# Nanobody design against a bacterial carboxymuconolactone decarboxylase-like protein

The binder covers a mostly helical surface of a bacterial carboxymuconolactone decarboxylase-like domain-containing protein. This surface includes a basic stretch, a largely nonpolar patch, and a helix bearing a tyrosine and an aspartate. All structures and binding outcomes here come from computer prediction, not from measurement.

Target: MGEQTALNQKRMELLKKFRSAAPDFMAAEFGVLQKVYSEGALAVKVKRLMSLAIALRAGCINCILSQTQYALDAGATREEILETIEVVVAMSGTTGIAESLRVIEYLDEQGKL

Starting nanobody: QVQLVESGGGLVQAGDSLRLSCAASGRTFPPYYEGWFRQALGKEREFVAVINGNDGKTYYTDSVKGRFTISRDNAKNTVYLQMNSLKPEDTAVYYCARGYEVVPNPEVLVRYMDYWGQGTQVTVSS

Co-folded model of the target and the binder:
């Protein structure tokens, strides 16, 4: 199992533990996610690519990995993910490249690079 | 903590019907998806039928469309799978599951289901 894939699996395990530890709080947060990631003026795919860009700008490892996978699940192509990275680099420069190497490794691990 | 208990499996003949039940207990809130998955011997677990908790829409894998019906009894906190016109290829362990990840389609749900039942065997002889 690749390093980034293993980190993402650990994130999912810990998220289940968090839900069990704080069910009422996590239910409230879950309500926000259900509203945001439904079809609306923007397709869910577009919202997930926006979320990936935000995660890359923030440098959040767990967020970068989860939003990459959620974008793939929503039908994002390799090309759409790479163009999302290009937007991040335009706004962030070399830091955007550096953070995006995690996406490159994750895609390579999945056979999608 | 949520507990899911399946019932209603068994051995039947091709063409027969079965109704599976999944009772949820423990402290719960409505899931994003809940429903039924199956695993045939030597195969990966696959989605069968699910209900979206947000809008009530139902989804079925292609091989069961028109034969299986998922439904929910909110008062009993129970989800059902009515399986009609059963075929030998429907033979599998059937699992109910609940997931709280917001994902766009049922094909990825196996990865995202948080709680699983113990499974109930359905065997369809020819």
């Amino acid at each position: 199992m690749g390093e980034q894939t293993a980190l993402n699996q650990k994130r999912m395990e810990l998220l289940k533990k968090f839900r069990s530890a704080a069910p009422d709080f996590m239910a409230a947060e879950f309500g926000v996610l259900q509203k945001v990631y439904s079809e609306g003026a923007l397709a869910v795919k577009v919202k997930r690519l926006m979320s990936l860009a935000i995660a890359l700008r923030a440098g959040c490892i767990n967020c970068i990995l989860s939003q990459t996978q959620y974008a793939l699940d929503a039908g994002a192509t390799r090309e759409e993910i790479l163009e999302t990275i290009e937007v991040v680099v335009a706004m962030s420069g070399t830091t955007g490249i550096a953070e995006s190497l995690r996406v490159i490794e994750y895609l390579d691990e999945q056979g999608k690079l | 903590q949520v507990q899911l208990v399946e019932s209603g499996g068994g051995l039947v003949q091709a063409g027969d019907s079965l109704r599976l039940s999944c009772a949820a207990s423990g402290r719960t809130f409505p899931p994003y998806y809940e429903g039924w998955f199956r695993q045939a011997l030597g195969k990966e677990r696959e989605f069968v039928a699910v209900i979206n908790g947000n809008d009530g829409k139902t989804y079925y894998t292609d091989s069961v469309k028109g034969r299986f019906t998922i439904s929910r009894d909110n008062a009993k906190n129970t989800v059902y799978l009515q399986m009609n016109s059963l075929k030998p290829e429907d033979t599998a362990v059937y699992y109910c599951a609940r997931g709280y990840e917001v994902v766009p389609n049922p094909e990825v749900l196996v990865r995202y289901m948080d709680y699983w039942g113990q499974g109930t065997q359905v065997t369809v002889s020819s």

Numbering is sequential along each chain and follows no antibody scheme. Replacements are always in the binder. Each mutant is built on and compared with the template, the best design so far.

## CDR3 across the helical surface

P104H/D114Y is predicted to weaken binding. H104 leaves target D73 and A74 for V44 and the backbone of Y37. Y114 still touches target K16 and hydrogen-bonds to R19, but cannot keep the aspartate's salt bridge. Binder E101 also loses its bridge to R19, so poorer charge pairing may contribute.

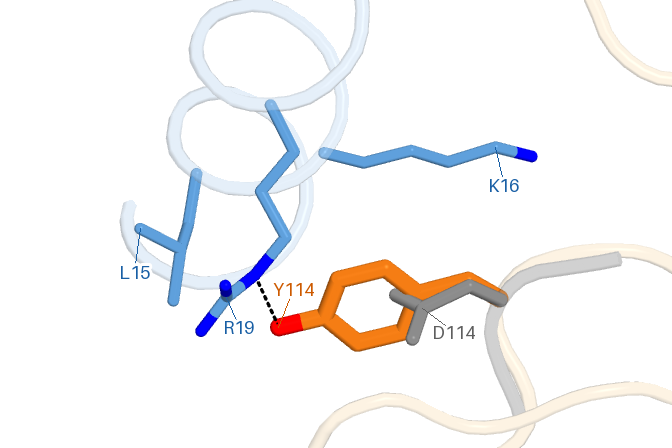
D114Y near target L15, K16 and R19, with old side chains in gray, new ones in orange and target residues in blue throughout the close-ups. Only one of the repeated predictions is pictured each time, with dashes for its possible hydrogen bonds; only those that persist from model to model count as bonds in the text.

P30G/V102G/R111K/Y112W scores far below the template and yields no reliable complex. Binder P30 only grazes the target, but V102 lies against target F30, L33, Q34 and Y37, and glycine has no side chain to fill that space. R111 and Y112 both bond to target D73, and their replacements change the geometry of those bonding groups. The effects cannot be separated.

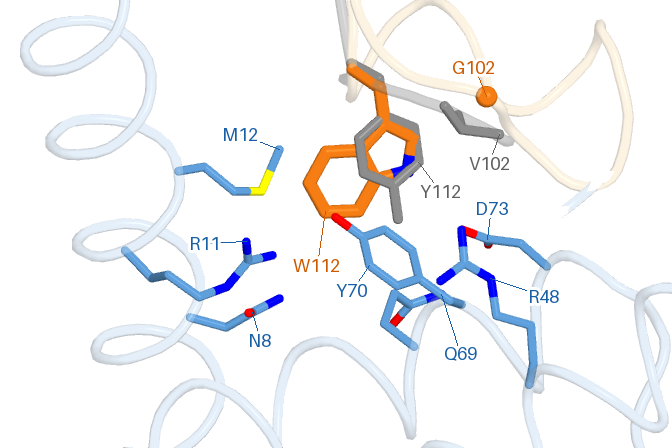
Y112W and V102G, overlaid on the template's pose, near target M12, R48, Y70 and D73.

## Around target R19 and F30

F29Y/Y100W is favored by the calculation and becomes the template. In CDR1, Y29 keeps the phenylalanine's contacts with target A27 and F30 and adds P23. In CDR3, W100 meets target R19 and F30 as the tyrosine did. Its broader ring may cover the arginine and the aromatic neighbor more fully, though either replacement could supply the gain.

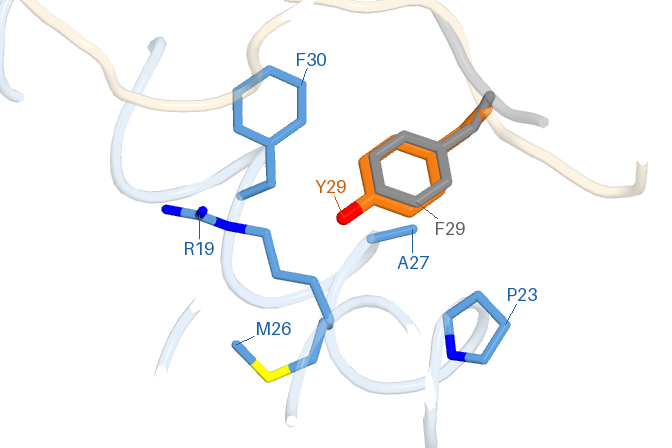
F29Y beside target P23, A27 and F30.

Y29V/D114E is predicted to bind better still, and both replacements are carried forward. V29 gives up target P23 but retains A27 and F30. E114 preserves the salt bridge to target R19 and gains a backbone hydrogen bond to K16 as binder M113 loses one. Binder Y115 now rests on K16, while E101 loses its bridge to R19. The longer acid may fit this basic stretch better, but the mixed contact changes do not settle the cause.

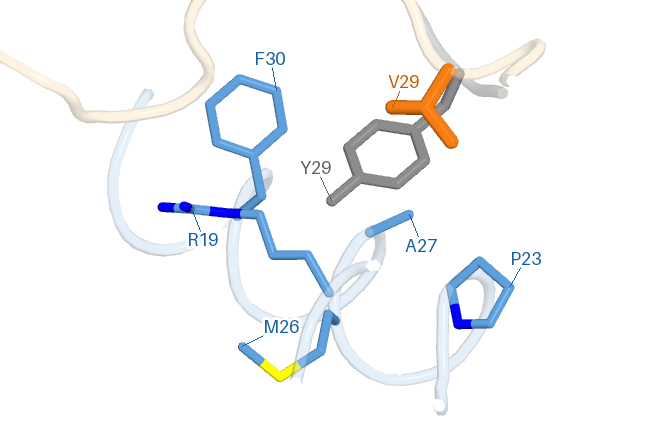
Y29V beside target P23, A27 and F30.

P30H/W100F/Y112K/E114K is strongly disfavored, and the model cannot place the binder with confidence. K114 would bring a positive charge to target K16 and R19, where repulsion is likely. The mutant also shrinks the ring at 100 and removes the one that lies on target M12 and Y70.

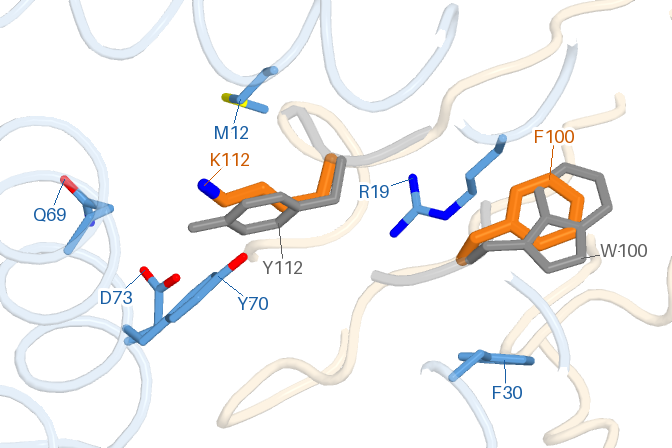
Y112K and W100F, overlaid on the template's pose, near target M12, R19, F30, Y70 and D73.

## Around target Y70 and D73

V103L/Y115M scores below the template. Leucine touches target Y70 just as valine does, whereas M115 loses the tyrosine's packing on target K16 and its hydrogen bond to S20. Binder P104 also leaves D73. These losses may outweigh the contacts regained elsewhere, including the salt bridge from binder E101 to R19.

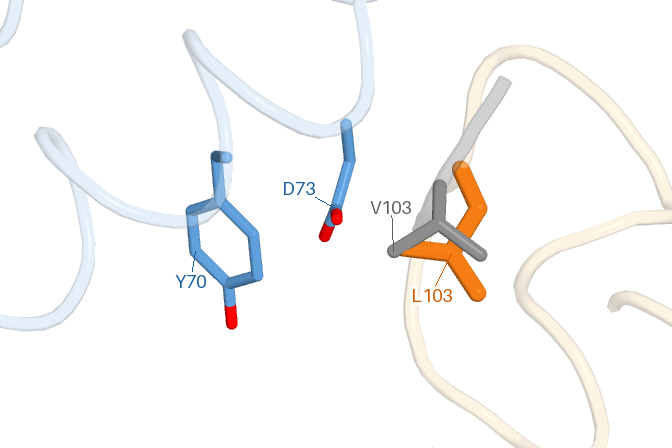
V103L beside target Y70 and D73.

V102G/V108T is predicted to weaken binding greatly. T108 keeps the valine's contact with target D73. G102, however, loses the packing on target F30, L33 and Q34 and the backbone hydrogen bond to R48, while binder V29 and P104 shift contacts. The vacancy at 102 is the likelier cause.

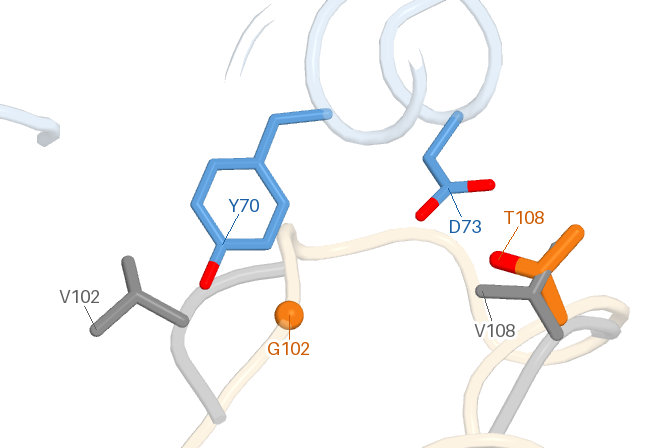
V102G and V108T near target Y70 and D73, with the template overlaid on the mutant's pose.

E101D/Y112F falls far below the template, with no dependable pose. Both changes are chemically modest: D101 shortens the acid that hydrogen-bonds to target Y70, and F112 removes the hydroxyl able to bond to target D73. That hydroxyl may be an anchor, although this mutant does not isolate it.

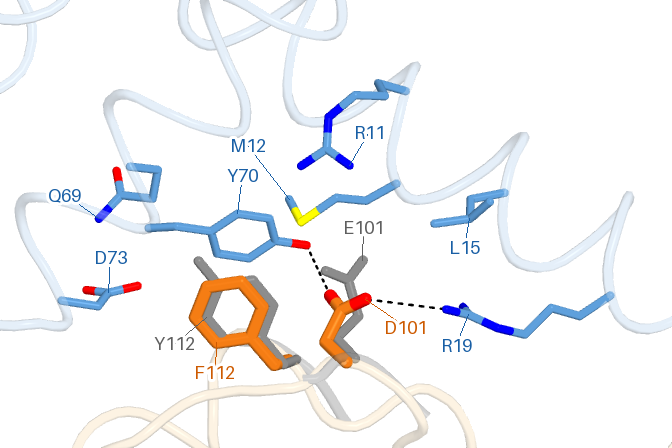
Y112F and E101D near target M12, R19, Y70 and D73.

V103L/P104R/N105S/Y112S is also heavily disfavored and lacks a credible complex. Serine keeps a hydroxyl at 112, but has neither the tyrosine's reach toward target D73 nor its ring. R104 puts a long, flexible cation where proline meets target D73 and A74, and may loosen the loop.

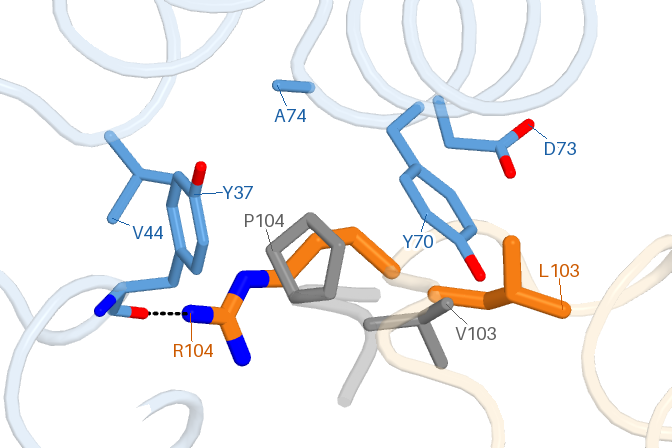
P104R and V103L near target V44, Y70, D73 and A74.

## The patch at target F30, L33 and Q34

W100Y/V102Q/Y112W/E114D is predicted to bind much worse, and its placement is uncertain. Positions 100 and 114 revert to their starting residues. Q102 brings a longer, polar side chain to a largely nonpolar patch, and W112 again removes the hydroxyl at target D73. Either could be disruptive.

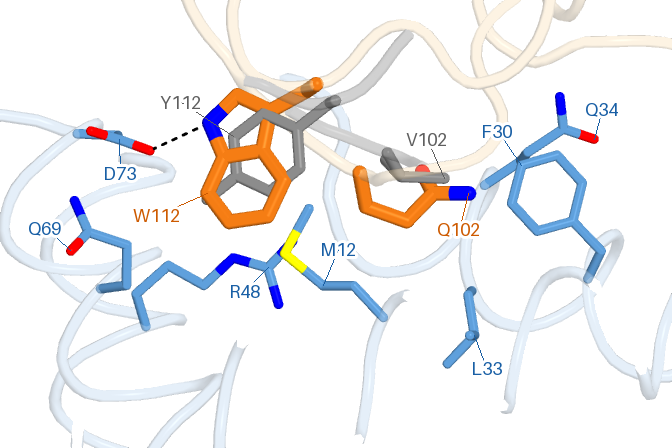
V102Q and Y112W near target M12, F30, L33, Q34 and D73.

V102G/V103I scores far below the template. I103 maintains the contact with target Y70, but G102 merely brushes target Y37 and R48, and binder V29 slips off F30. The same losses accompany V102G/V108T, supporting the inference that V102 helps seat both loops.

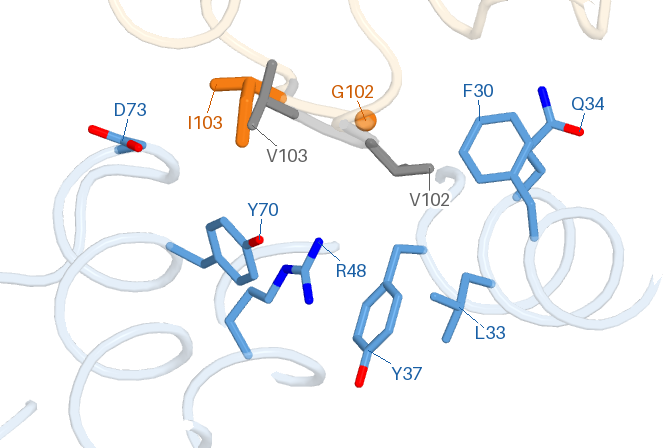
V102G and V103I near target F30, L33, Q34, R48 and Y70.

W100F/V102P is predicted to weaken binding sharply. F100 retains target R19, and P102 retains L33 and Q34, but neither packs against F30, and binder V29 leaves it too. The backbone hydrogen bond to target R48 disappears, perhaps because proline constrains the loop. Uncovering F30 plausibly adds to the penalty.

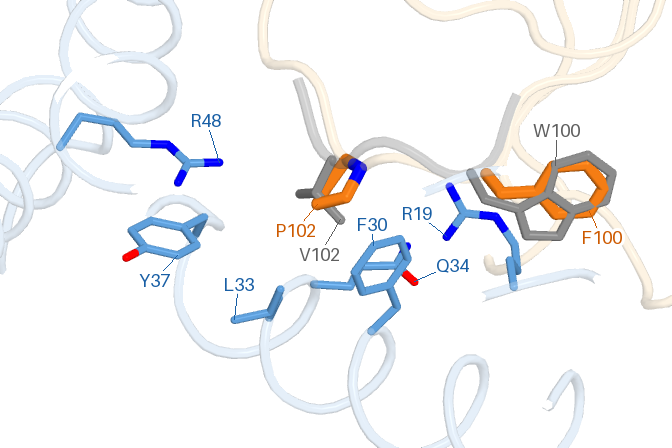
V102P and W100F near target R19, F30, L33, Q34 and R48.

## The CDR3 flanks and CDR1

The calculation strongly disfavors V108R/E114Y and finds no convincing pose. R108 could in principle pair with target D73, but might crowd binder R111, which already does. Y114 removes the template's salt bridge to target R19, echoing the loss in P104H/D114Y.

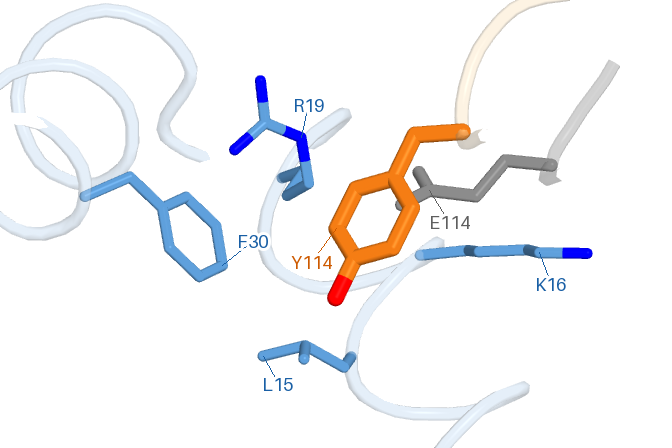
E114Y beside target K16, R19 and F30.

P30N/W100Y/V102L/R111V is predicted to bind far worse, again without a trustworthy complex. V111 cannot form the arginine's salt bridge to target D73. L102 stays hydrophobic but may be the wrong shape for the valine's site, and Y100 offers a smaller ring to target R19 and F30. No single cause emerges.

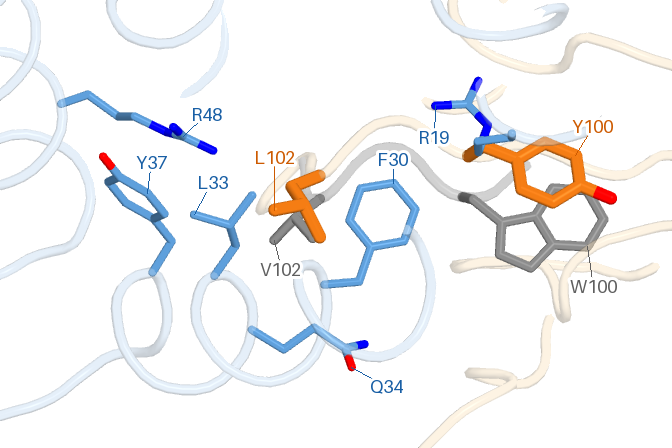
V102L and W100Y near target R19, F30, L33 and Q34.

R27S/V29Y/E101D/P104T is predicted to strengthen binding and becomes the template. S27 gives up the arginine's contact with target R19, possibly easing like-charge repulsion. Y29 hydrogen-bonds to R19 and covers target P23 and M26 as well as A27 and F30. D101 keeps the hydrogen bond to target Y70 and adds packing, while T104 trades D73 and A74 for V44. The credit cannot be divided, but D101 is tolerated here, which points toward F112 as the problem in E101D/Y112F.

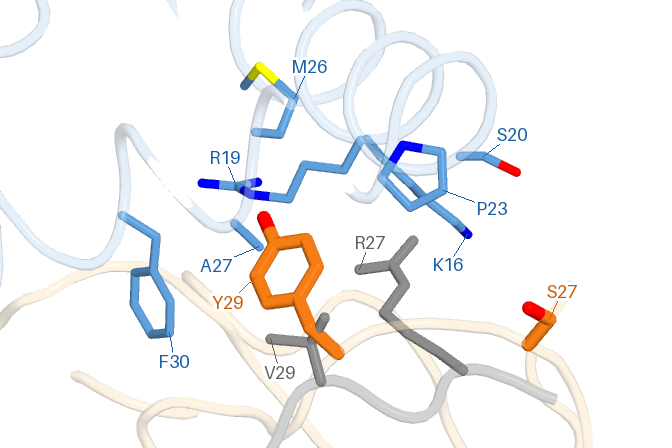
V29Y and R27S near target R19, P23, M26, A27 and F30.

V103M/N105H/V108E/Y112Q scores far below this template and gives no reliable pose. E108 would set an acid against target D73, and Q112 lacks the ring that spans target M12 and Y70. Both are plausible liabilities, though the changes at 103 and 105 may also matter.

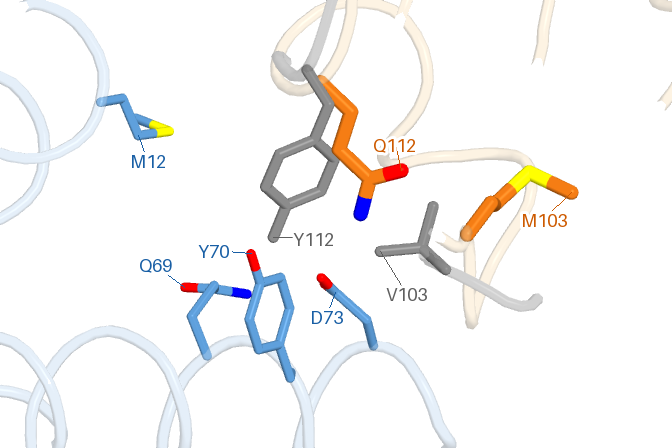
Y112Q and V103M, overlaid on the template's pose, near target M12, Q69, Y70 and D73.

## What the target wants from a binder

The best design carries R27S/F29Y/Y100W/E101D/P104T/D114E relative to the start. It is predicted to bind far better than the starting nanobody, with a confidently modelled interface.

Final nanobody: QVQLVESGGGLVQAGDSLRLSCAASGSTYPPYYEGWFRQALGKEREFVAVINGNDGKTYYTDSVKGRFTISRDNAKNTVYLQMNSLKPEDTAVYYCARGWDVVTNPEVLVRYMEYWGQGTQVTVSS

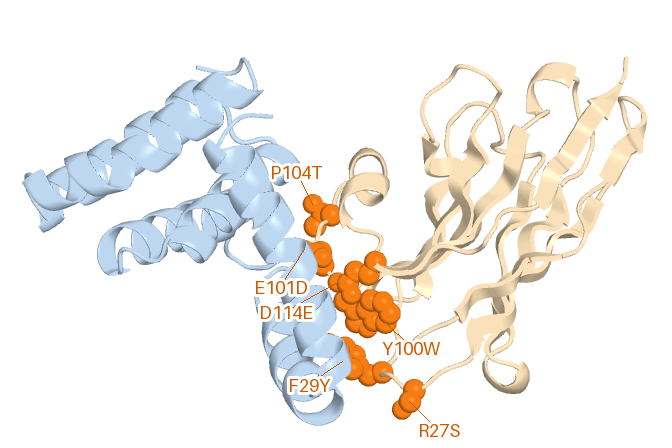
The final complex, with the target in pale blue, the binder in pale orange and side chains that differ from the start as orange spheres.

The predictions favor a compact, branched valine at binder 102, packed on target F30, L33 and Q34 with its backbone bonded to R48. They also favor tyrosine at 112, lying on target M12 and Y70 and bonding to D73 alongside binder R111. Every mutant that changes 102 or 112 scores far lower, although each carries other replacements too.

Around target K16 and R19, the preferred designs have an acid at binder 114, tyrosine at 115 and tryptophan at 100, which also covers target F30. Position 29 accepts valine or an aromatic ring, with tyrosine reaching R19 in the final design. Position 101 accepts either acid, and 104 need not be proline.

The predictions argue against emptying or reshaping the site at 102, removing the ring or hydroxyl at 112, and giving up the salt bridges to target R19 and D73 from binder 114 and 111. Positive charge facing K16 and R19, or negative charge facing D73, also appears best avoided.